The target is a thioesterase domain-containing protein from Agaricomycetes.

Target sequence: MASEDKPVTVKEALRAAKCNENVTEELREQMIMFMGDIPNYVGFAQTVSQRVLTTEMYLYRREEEPNKWEAKTISECVVTPDMTNYGGMMHGGCTSYIVDICTSVALALLQFHLGKVPLNVSQALNVMFHTPAPTGAKLKIISRTIVSGSRIQSTQCEIYDSTNSRLVATGTHTKMETSIKPPPQSKL

Starting minibinder sequence: MSDEELEELLEALAEIFIALTRLAKEVRQNNDPDDEEAKEIIEALYRLAREVFRAIIKLHRSY

Here is the predicted structure of the unmutated complex.
Amino acid sequence: MASEDKPVTVKEALRAAKCNENVTEELREQMIMFMGDIPNYVGFAQTVSQRVLTTEMYLYRREEEPNKWEAKTISECVVTPDMTNYGGMMHGGCTSYIVDICTSVALALLQFHLGKVPLNVSQALNVMFHTPAPTGAKLKIISRTIVSGSRIQSTQCEIYDSTNSRLVATGTHTKMETSIKPPPQSKL
Amino acid sequence: MSDEELEELLEALAEIFIALTRLAKEVRQNNDPDDEEAKEIIEALYRLAREVFRAIIKLHRSY
Repeated sequence: MASEDKPVTVKEALRAAKCNENVTEELREQMIMFMGDIPNYVGFAQTVSQRVLTTEMYLYRREEEPNKWEAKTISECVVTPDMTNYGGMMHGGCTSYIVDICTSVALALLQFHLGKVPLNVSQALNVMFHTPAPTGAKLKIISRTIVSGSRIQSTQCEIYDSTNSRLVATGTHTKMETSIKPPPQSKL
Repeated sequence: MSDEELEELLEALAEIFIALTRLAKEVRQNNDPDDEEAKEIIEALYRLAREVFRAIIKLHRSY
């Protein structure tokens, strides 16, 4: 067997992640800090988020918008019983959570690349459920940024069941810059 | 601390974080990959960036 050293933690996966040349070592370290040091991953659904491993990170210029960047990430997760409904299929709430965190990873990659720190909160999360994923299914989650404006950021993702070659879900995630609202304008 | 002052502090910390990681990149680009002194400087810059990042998250969550 060639390599048997598969990453088992989020940090290990990011360290070994496949990247294109636009994802520098600096950017990889920023992502490791973001994914490993943010307390959000110690609270809600920690047992799930710790098993969603980002294994690939890419940055591209868009042909249609050549002065803009798109981030793409690929993450993996195996469906375990604690993620399922009574029928042994991944719970729709868990599917939605995976959309939330994986699109947030892609957005963070883009924001660090643009010289920003990702301090965004969810404004809208839209998920379409196509096919259930059973216990034991290996998920492939492909996440992409759509736009990163000053206040509003949007992303999309697709969740595939690689074991059964099916599209499990698609989603979009609109996030916004958390703001401490300024006092009413005095410029008038 | 006012909301406006907190936002200014977070922006300053974010600038410091970006500057520290950018400096680490510059050190790496301008030195032999095997230079032990350069490696130590890069590691120190990342340790500082990590602590600044933790402060950003802590302050952000308090509001």

All structures and binding effects described here are inferred by computation rather than observed in experiments.

As for H60->W, on the binder's second helix, the first design ends up with better predicted binding than the start. Histidine rests against target L119 and T178. Tryptophan keeps both, extends to target N120 and V121, and forms a hydrogen bond with T178, so its larger ring probably covers this patch more fully. Elsewhere, binder Y46 gains a hydrogen bond to target E26, and binder R50 no longer lies near the like charge of target K11. This design becomes the template, the best so far, on which further changes are made.

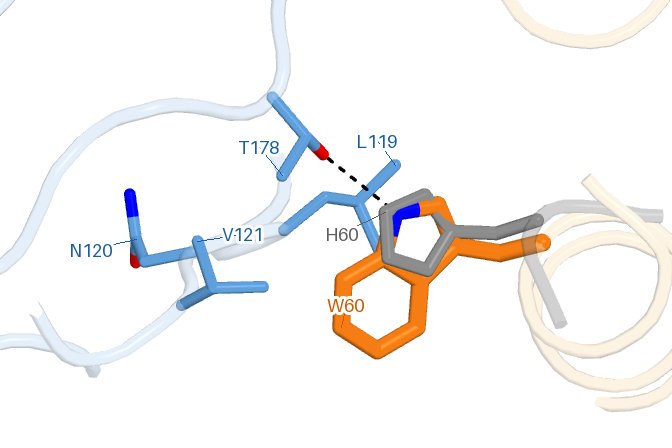
H60->W beside target L119, N120, V121 and T178, with the old side chain in gray, the new one in orange and target residues in blue. The close-ups each come from a single predicted structure, whose polar contacts are dashed; the text follows the consensus of the predictions, so the two can differ.

Per the model, A14->G on the first helix probably lowers affinity. Alanine's methyl group lies against target V117, which glycine hardly reaches. Glycine also tends to destabilize helices, so both packing and shape may suffer. The template keeps A14.

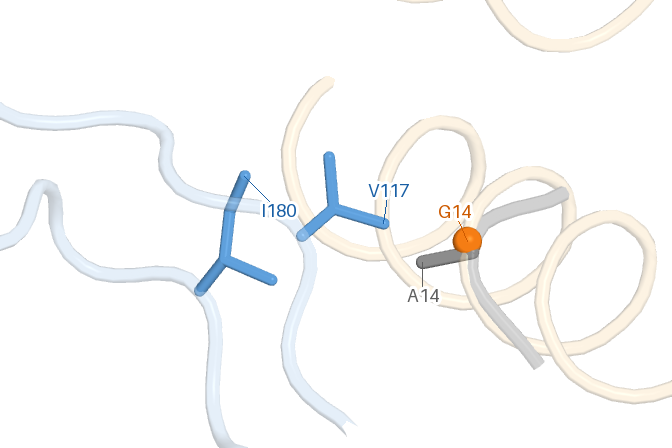
A14->G with target V117 and I180.

Once R61->E is made on the second helix, the predicted interaction is severely undermined. Arginine lies along target Y41 and hydrogen-bonds to its backbone, whereas the shorter glutamate, a poor hydrogen-bond donor, only grazes it. The loss spreads: binder F17 parts from target Q30, binder W60 from target N120, and binder Y46 loses its bond to target E26. R61 may therefore help seat the whole binder, and it stays.

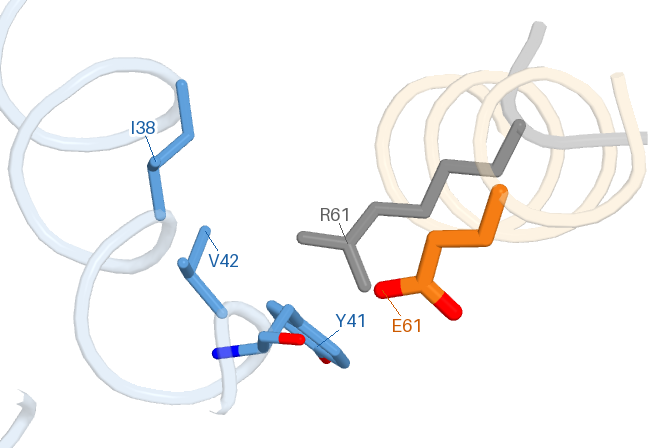
R61->E with target I38, Y41 and V42.

K25->A, within the binding region of the first helix, is predicted to disfavor binding. The long, positive lysine lies against acidic target E26, which alanine scarcely meets. That glutamate also loses its salt bridge with binder R28 and its hydrogen bond with binder Y46, suggesting that lysine supports a small polar network. The template retains K25.

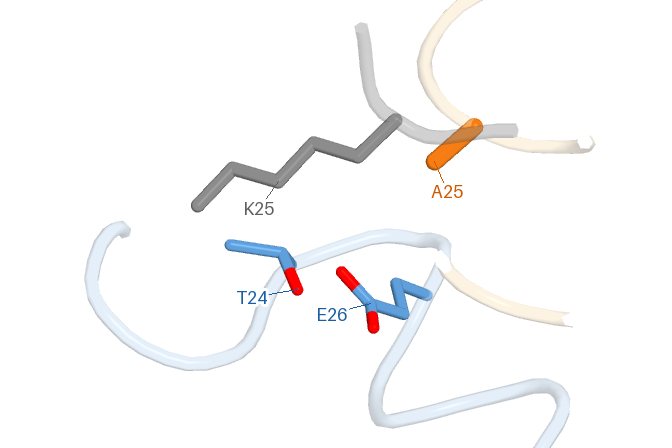
K25->A with target T24 and E26.

Taken on its own, Y63->T at the binder's C-terminus appears binding-neutral in the model. Tyrosine only brushes target T178 and S179, and threonine makes no lasting contact, so there seems to be little to lose. The change is not carried forward.

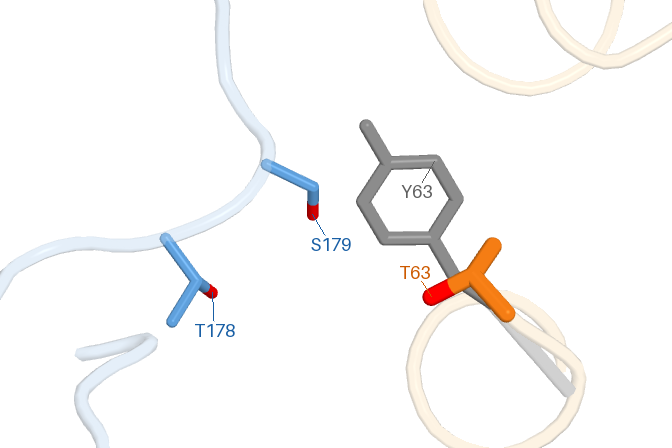
Y63->T with target T178 and S179.

With the template as the baseline, W60->T sharply lowers predicted affinity. Tryptophan's contacts with target L119, N120, V121 and T178 all disappear, and the small threonine finds no steady partner. Other contacts shift: binder F53 leaves target M33 and meets Y41, while binder F17 loses target Q30. The order of tryptophan, then histidine, then threonine suggests that this site rewards a broad ring. W60 remains.

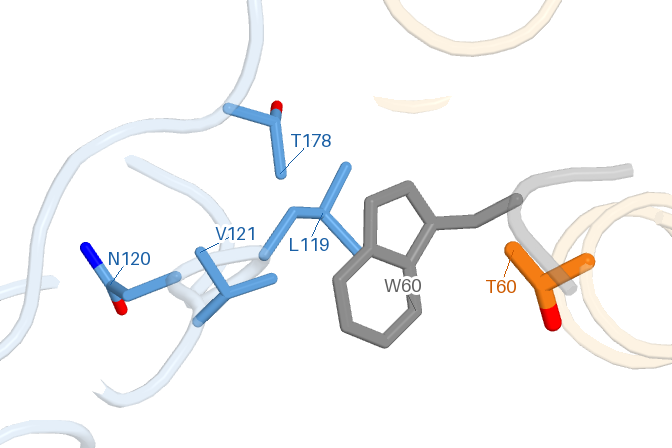
W60->T with target L119, N120, V121 and T178.

As for Y46->L on the second helix, the binder is predicted to end up binding better. Tyrosine hydrogen-bonds to target E26 and touches E29 and M33, while leucine keeps only E29 in this design. Binder A49 also loses target M33, and binder W60 loses its contact with target N120 and its bond to T178. These losses do not explain the gain, although leucine's strong preference for helices may contribute. This design becomes the template.

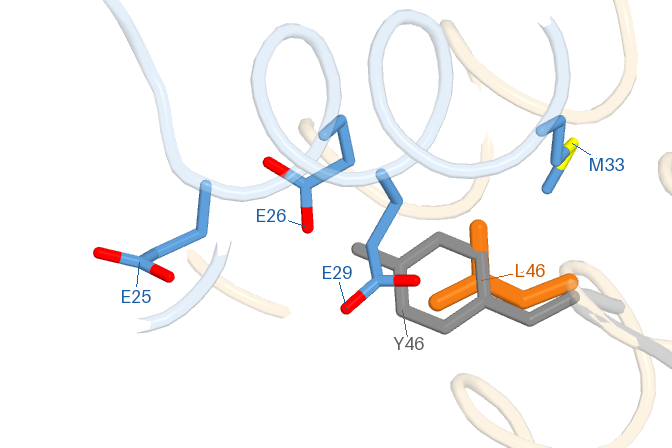
Y46->L with target E25, E26, E29 and M33.

Per the model, E7->Y early in the first helix probably does not alter affinity. Glutamate rests on target K181, and tyrosine rests on the neighboring I180 instead. One loop contact seems to be traded for another of similar worth, and the template is unchanged.

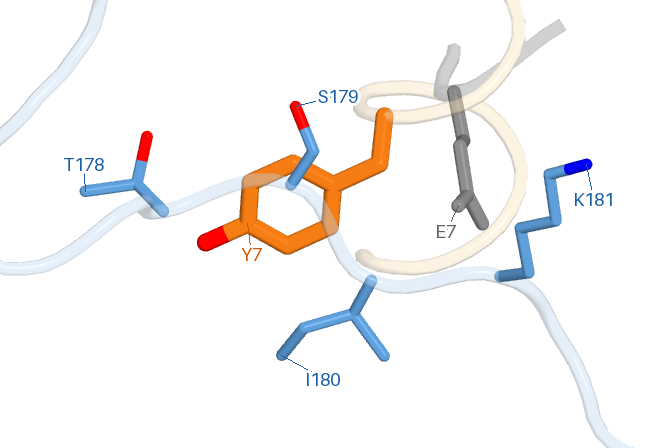
E7->Y with target T178, S179, I180 and K181.

Once I57->M is made on the second helix, the predicted interaction is preserved at about the template's level. Isoleucine meets target I38, whereas the more flexible methionine only skims target L119. The I38 contact thus appears to contribute little, though the template keeps I57.

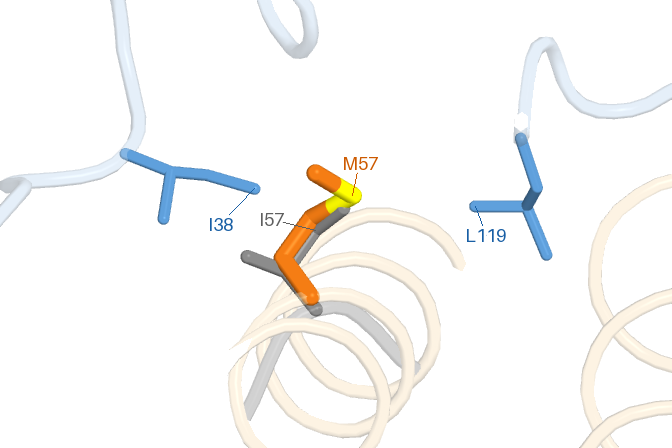
I57->M with target I38 and L119.

E7->F + L10->Y + I56->M, spanning the binding regions of both helices, is predicted to disfavor binding. Each position changes its target partner: 7 moves from K181 to I180, 10 from I180 to L119, and 56 from L119 to V117. The new side chains may fit this largely nonpolar surface less well, but no single change can be blamed. None is kept.

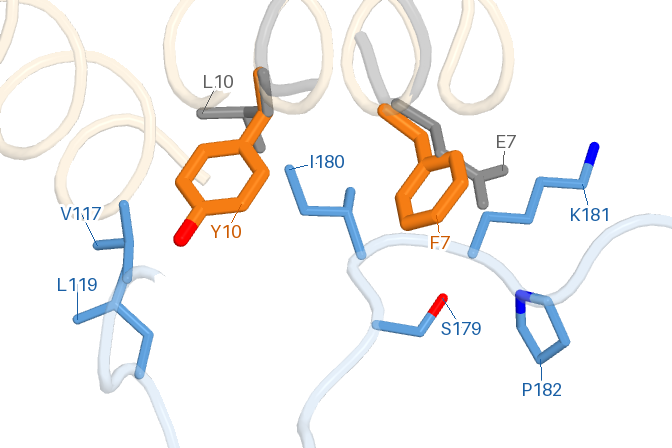
E7->F + L10->Y with target V117, L119, I180 and K181.

Taken as a set, E7->Y + I18->L + A19->G on the first helix appears binding-neutral in the model. Tyrosine here touches target K181, as glutamate does. Leucine covers target G115, K116 and V117 just as its isomer isoleucine does, and binder position 19 has no stable contact before or after. The unchanged partners fit the unchanged outcome, and the template stands.

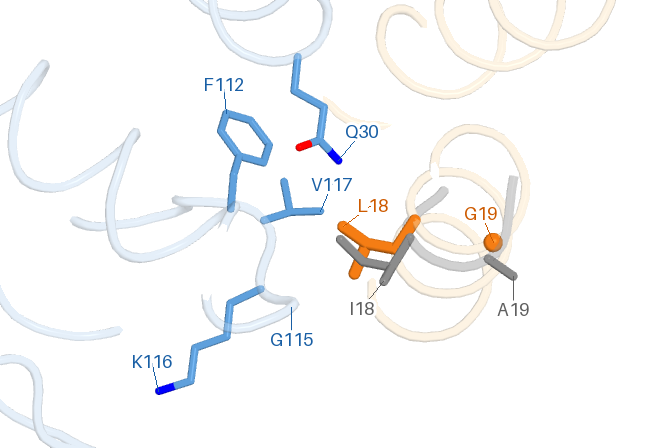
I18->L + A19->G with target F112, G115, K116 and V117.

With the template as the baseline, T21->L on the first helix greatly lowers predicted affinity. Threonine sits against target Q30 and hydrogen-bonds to it. Leucine is bulkier and has no hydroxyl, so it plausibly breaks the bond and crowds the site. The model cannot place this binder reliably, however, so the new contacts are unknown. T21 is retained.

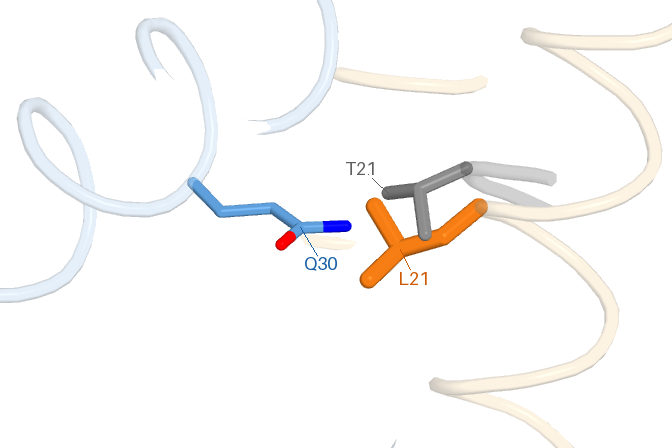
T21->L with target Q30.

As for F17->L, one helical turn earlier, the binder ends up with far worse predicted binding. Phenylalanine spans target Q30, M33, F112 and V117, but leucine reaches only M33 and V117. Binder R50 also loses its salt bridge with target D37, although binder W60 regains target N120. Hydrophobicity alone seems insufficient where a flat ring can bridge several parts of the target. F17 stays.

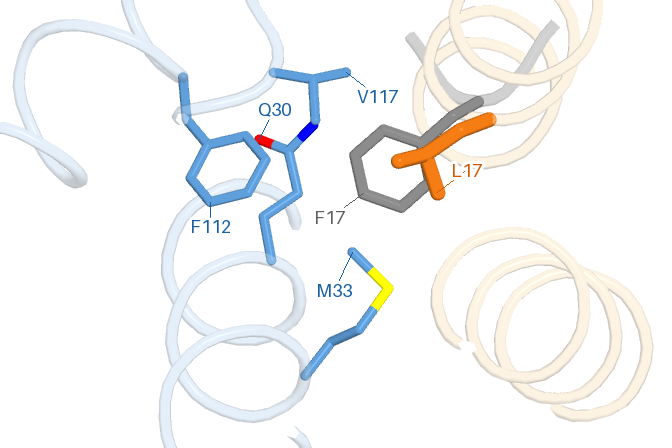
F17->L with target Q30, M33, F112 and V117.

Per the model, S2->T + E7->Y + A14->Q probably boosts affinity. Binder position 2, in the N-terminal loop, has no steady target contact with either side chain. Y7 spreads over target I180, K181 and P182, where glutamate meets only K181, and Q14 keeps alanine's contact with target V117 while reaching L119. Binder L10 also gains target L119, and binder W60 recovers its bond to target T178. Since E7->Y alone is neutral, the longer Q14 or cooperation among the changes may be responsible, but neither is isolated. All three enter the template.

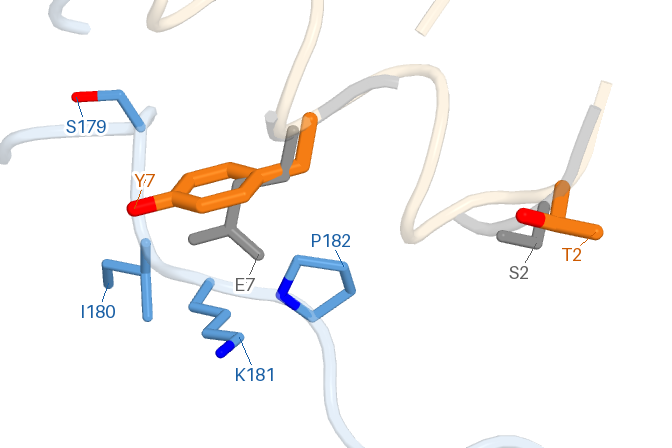
S2->T + E7->Y with target S179, I180, K181 and P182.

Once E37->K is made on the binder's second helix, the predicted interaction is preserved much as in the template. Neither side chain has a lasting contact with the target, which probably explains why reversing the charge matters so little. The change is not adopted.

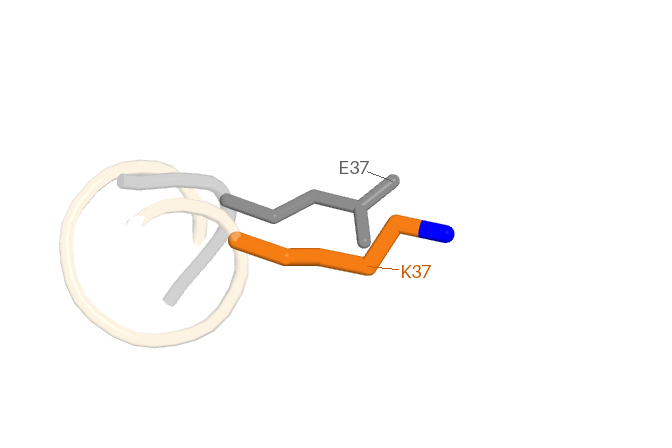
E37->K, with no target residue near enough to be drawn.

The best design overall carries S2->T + E7->Y + A14->Q + Y46->L + H60->W. It is predicted to bind far better than the start, and its interface is modelled with confidence.

Final sequence: MTDEELYELLEALQEIFIALTRLAKEVRQNNDPDDEEAKEIIEALLRLAREVFRAIIKLWRSY

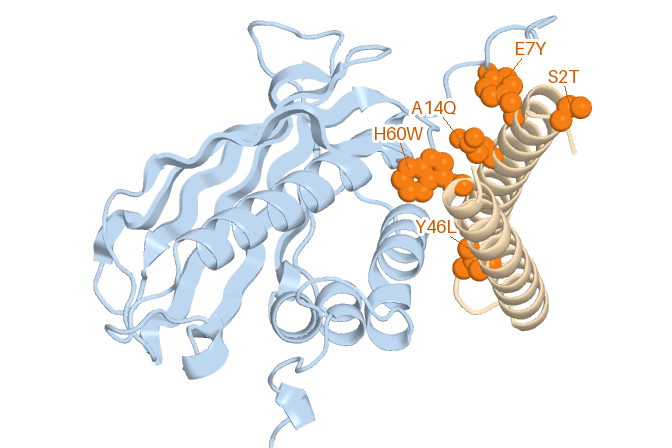
The final complex, with the target in pale blue, the binder in pale orange and side chains that differ from the start as orange spheres.

For this target, the predictions favor a binder anchored by large aromatic side chains: F17 across target Q30, M33, F112 and V117, and W60 across target L119, N120 and V121, with a hydrogen bond to T178. Around them, they favor a small hydrogen-bonding T21 facing target Q30, a long R61 against target Y41, and a positive K25 beside target E26, which also pairs with binder R28.

Leucine is preferred to tyrosine at binder position 46, by target E29 and M33. Binder Y7 and Q14, favored together with T2, extend the packing over target I180 to P182 and over V117 and L119. Binder F53 and I56 add nonpolar contacts, though neither is changed on its own.

The predictions argue against shrinking either aromatic anchor, placing a bulky nonpolar residue at binder position 21, reversing the charge at 61, or trimming 25 to alanine or 14 to glycine. They also disfavor E7->F + L10->Y + I56->M as a group, and are largely indifferent to the changes tried at binder positions 37, 57 and 63.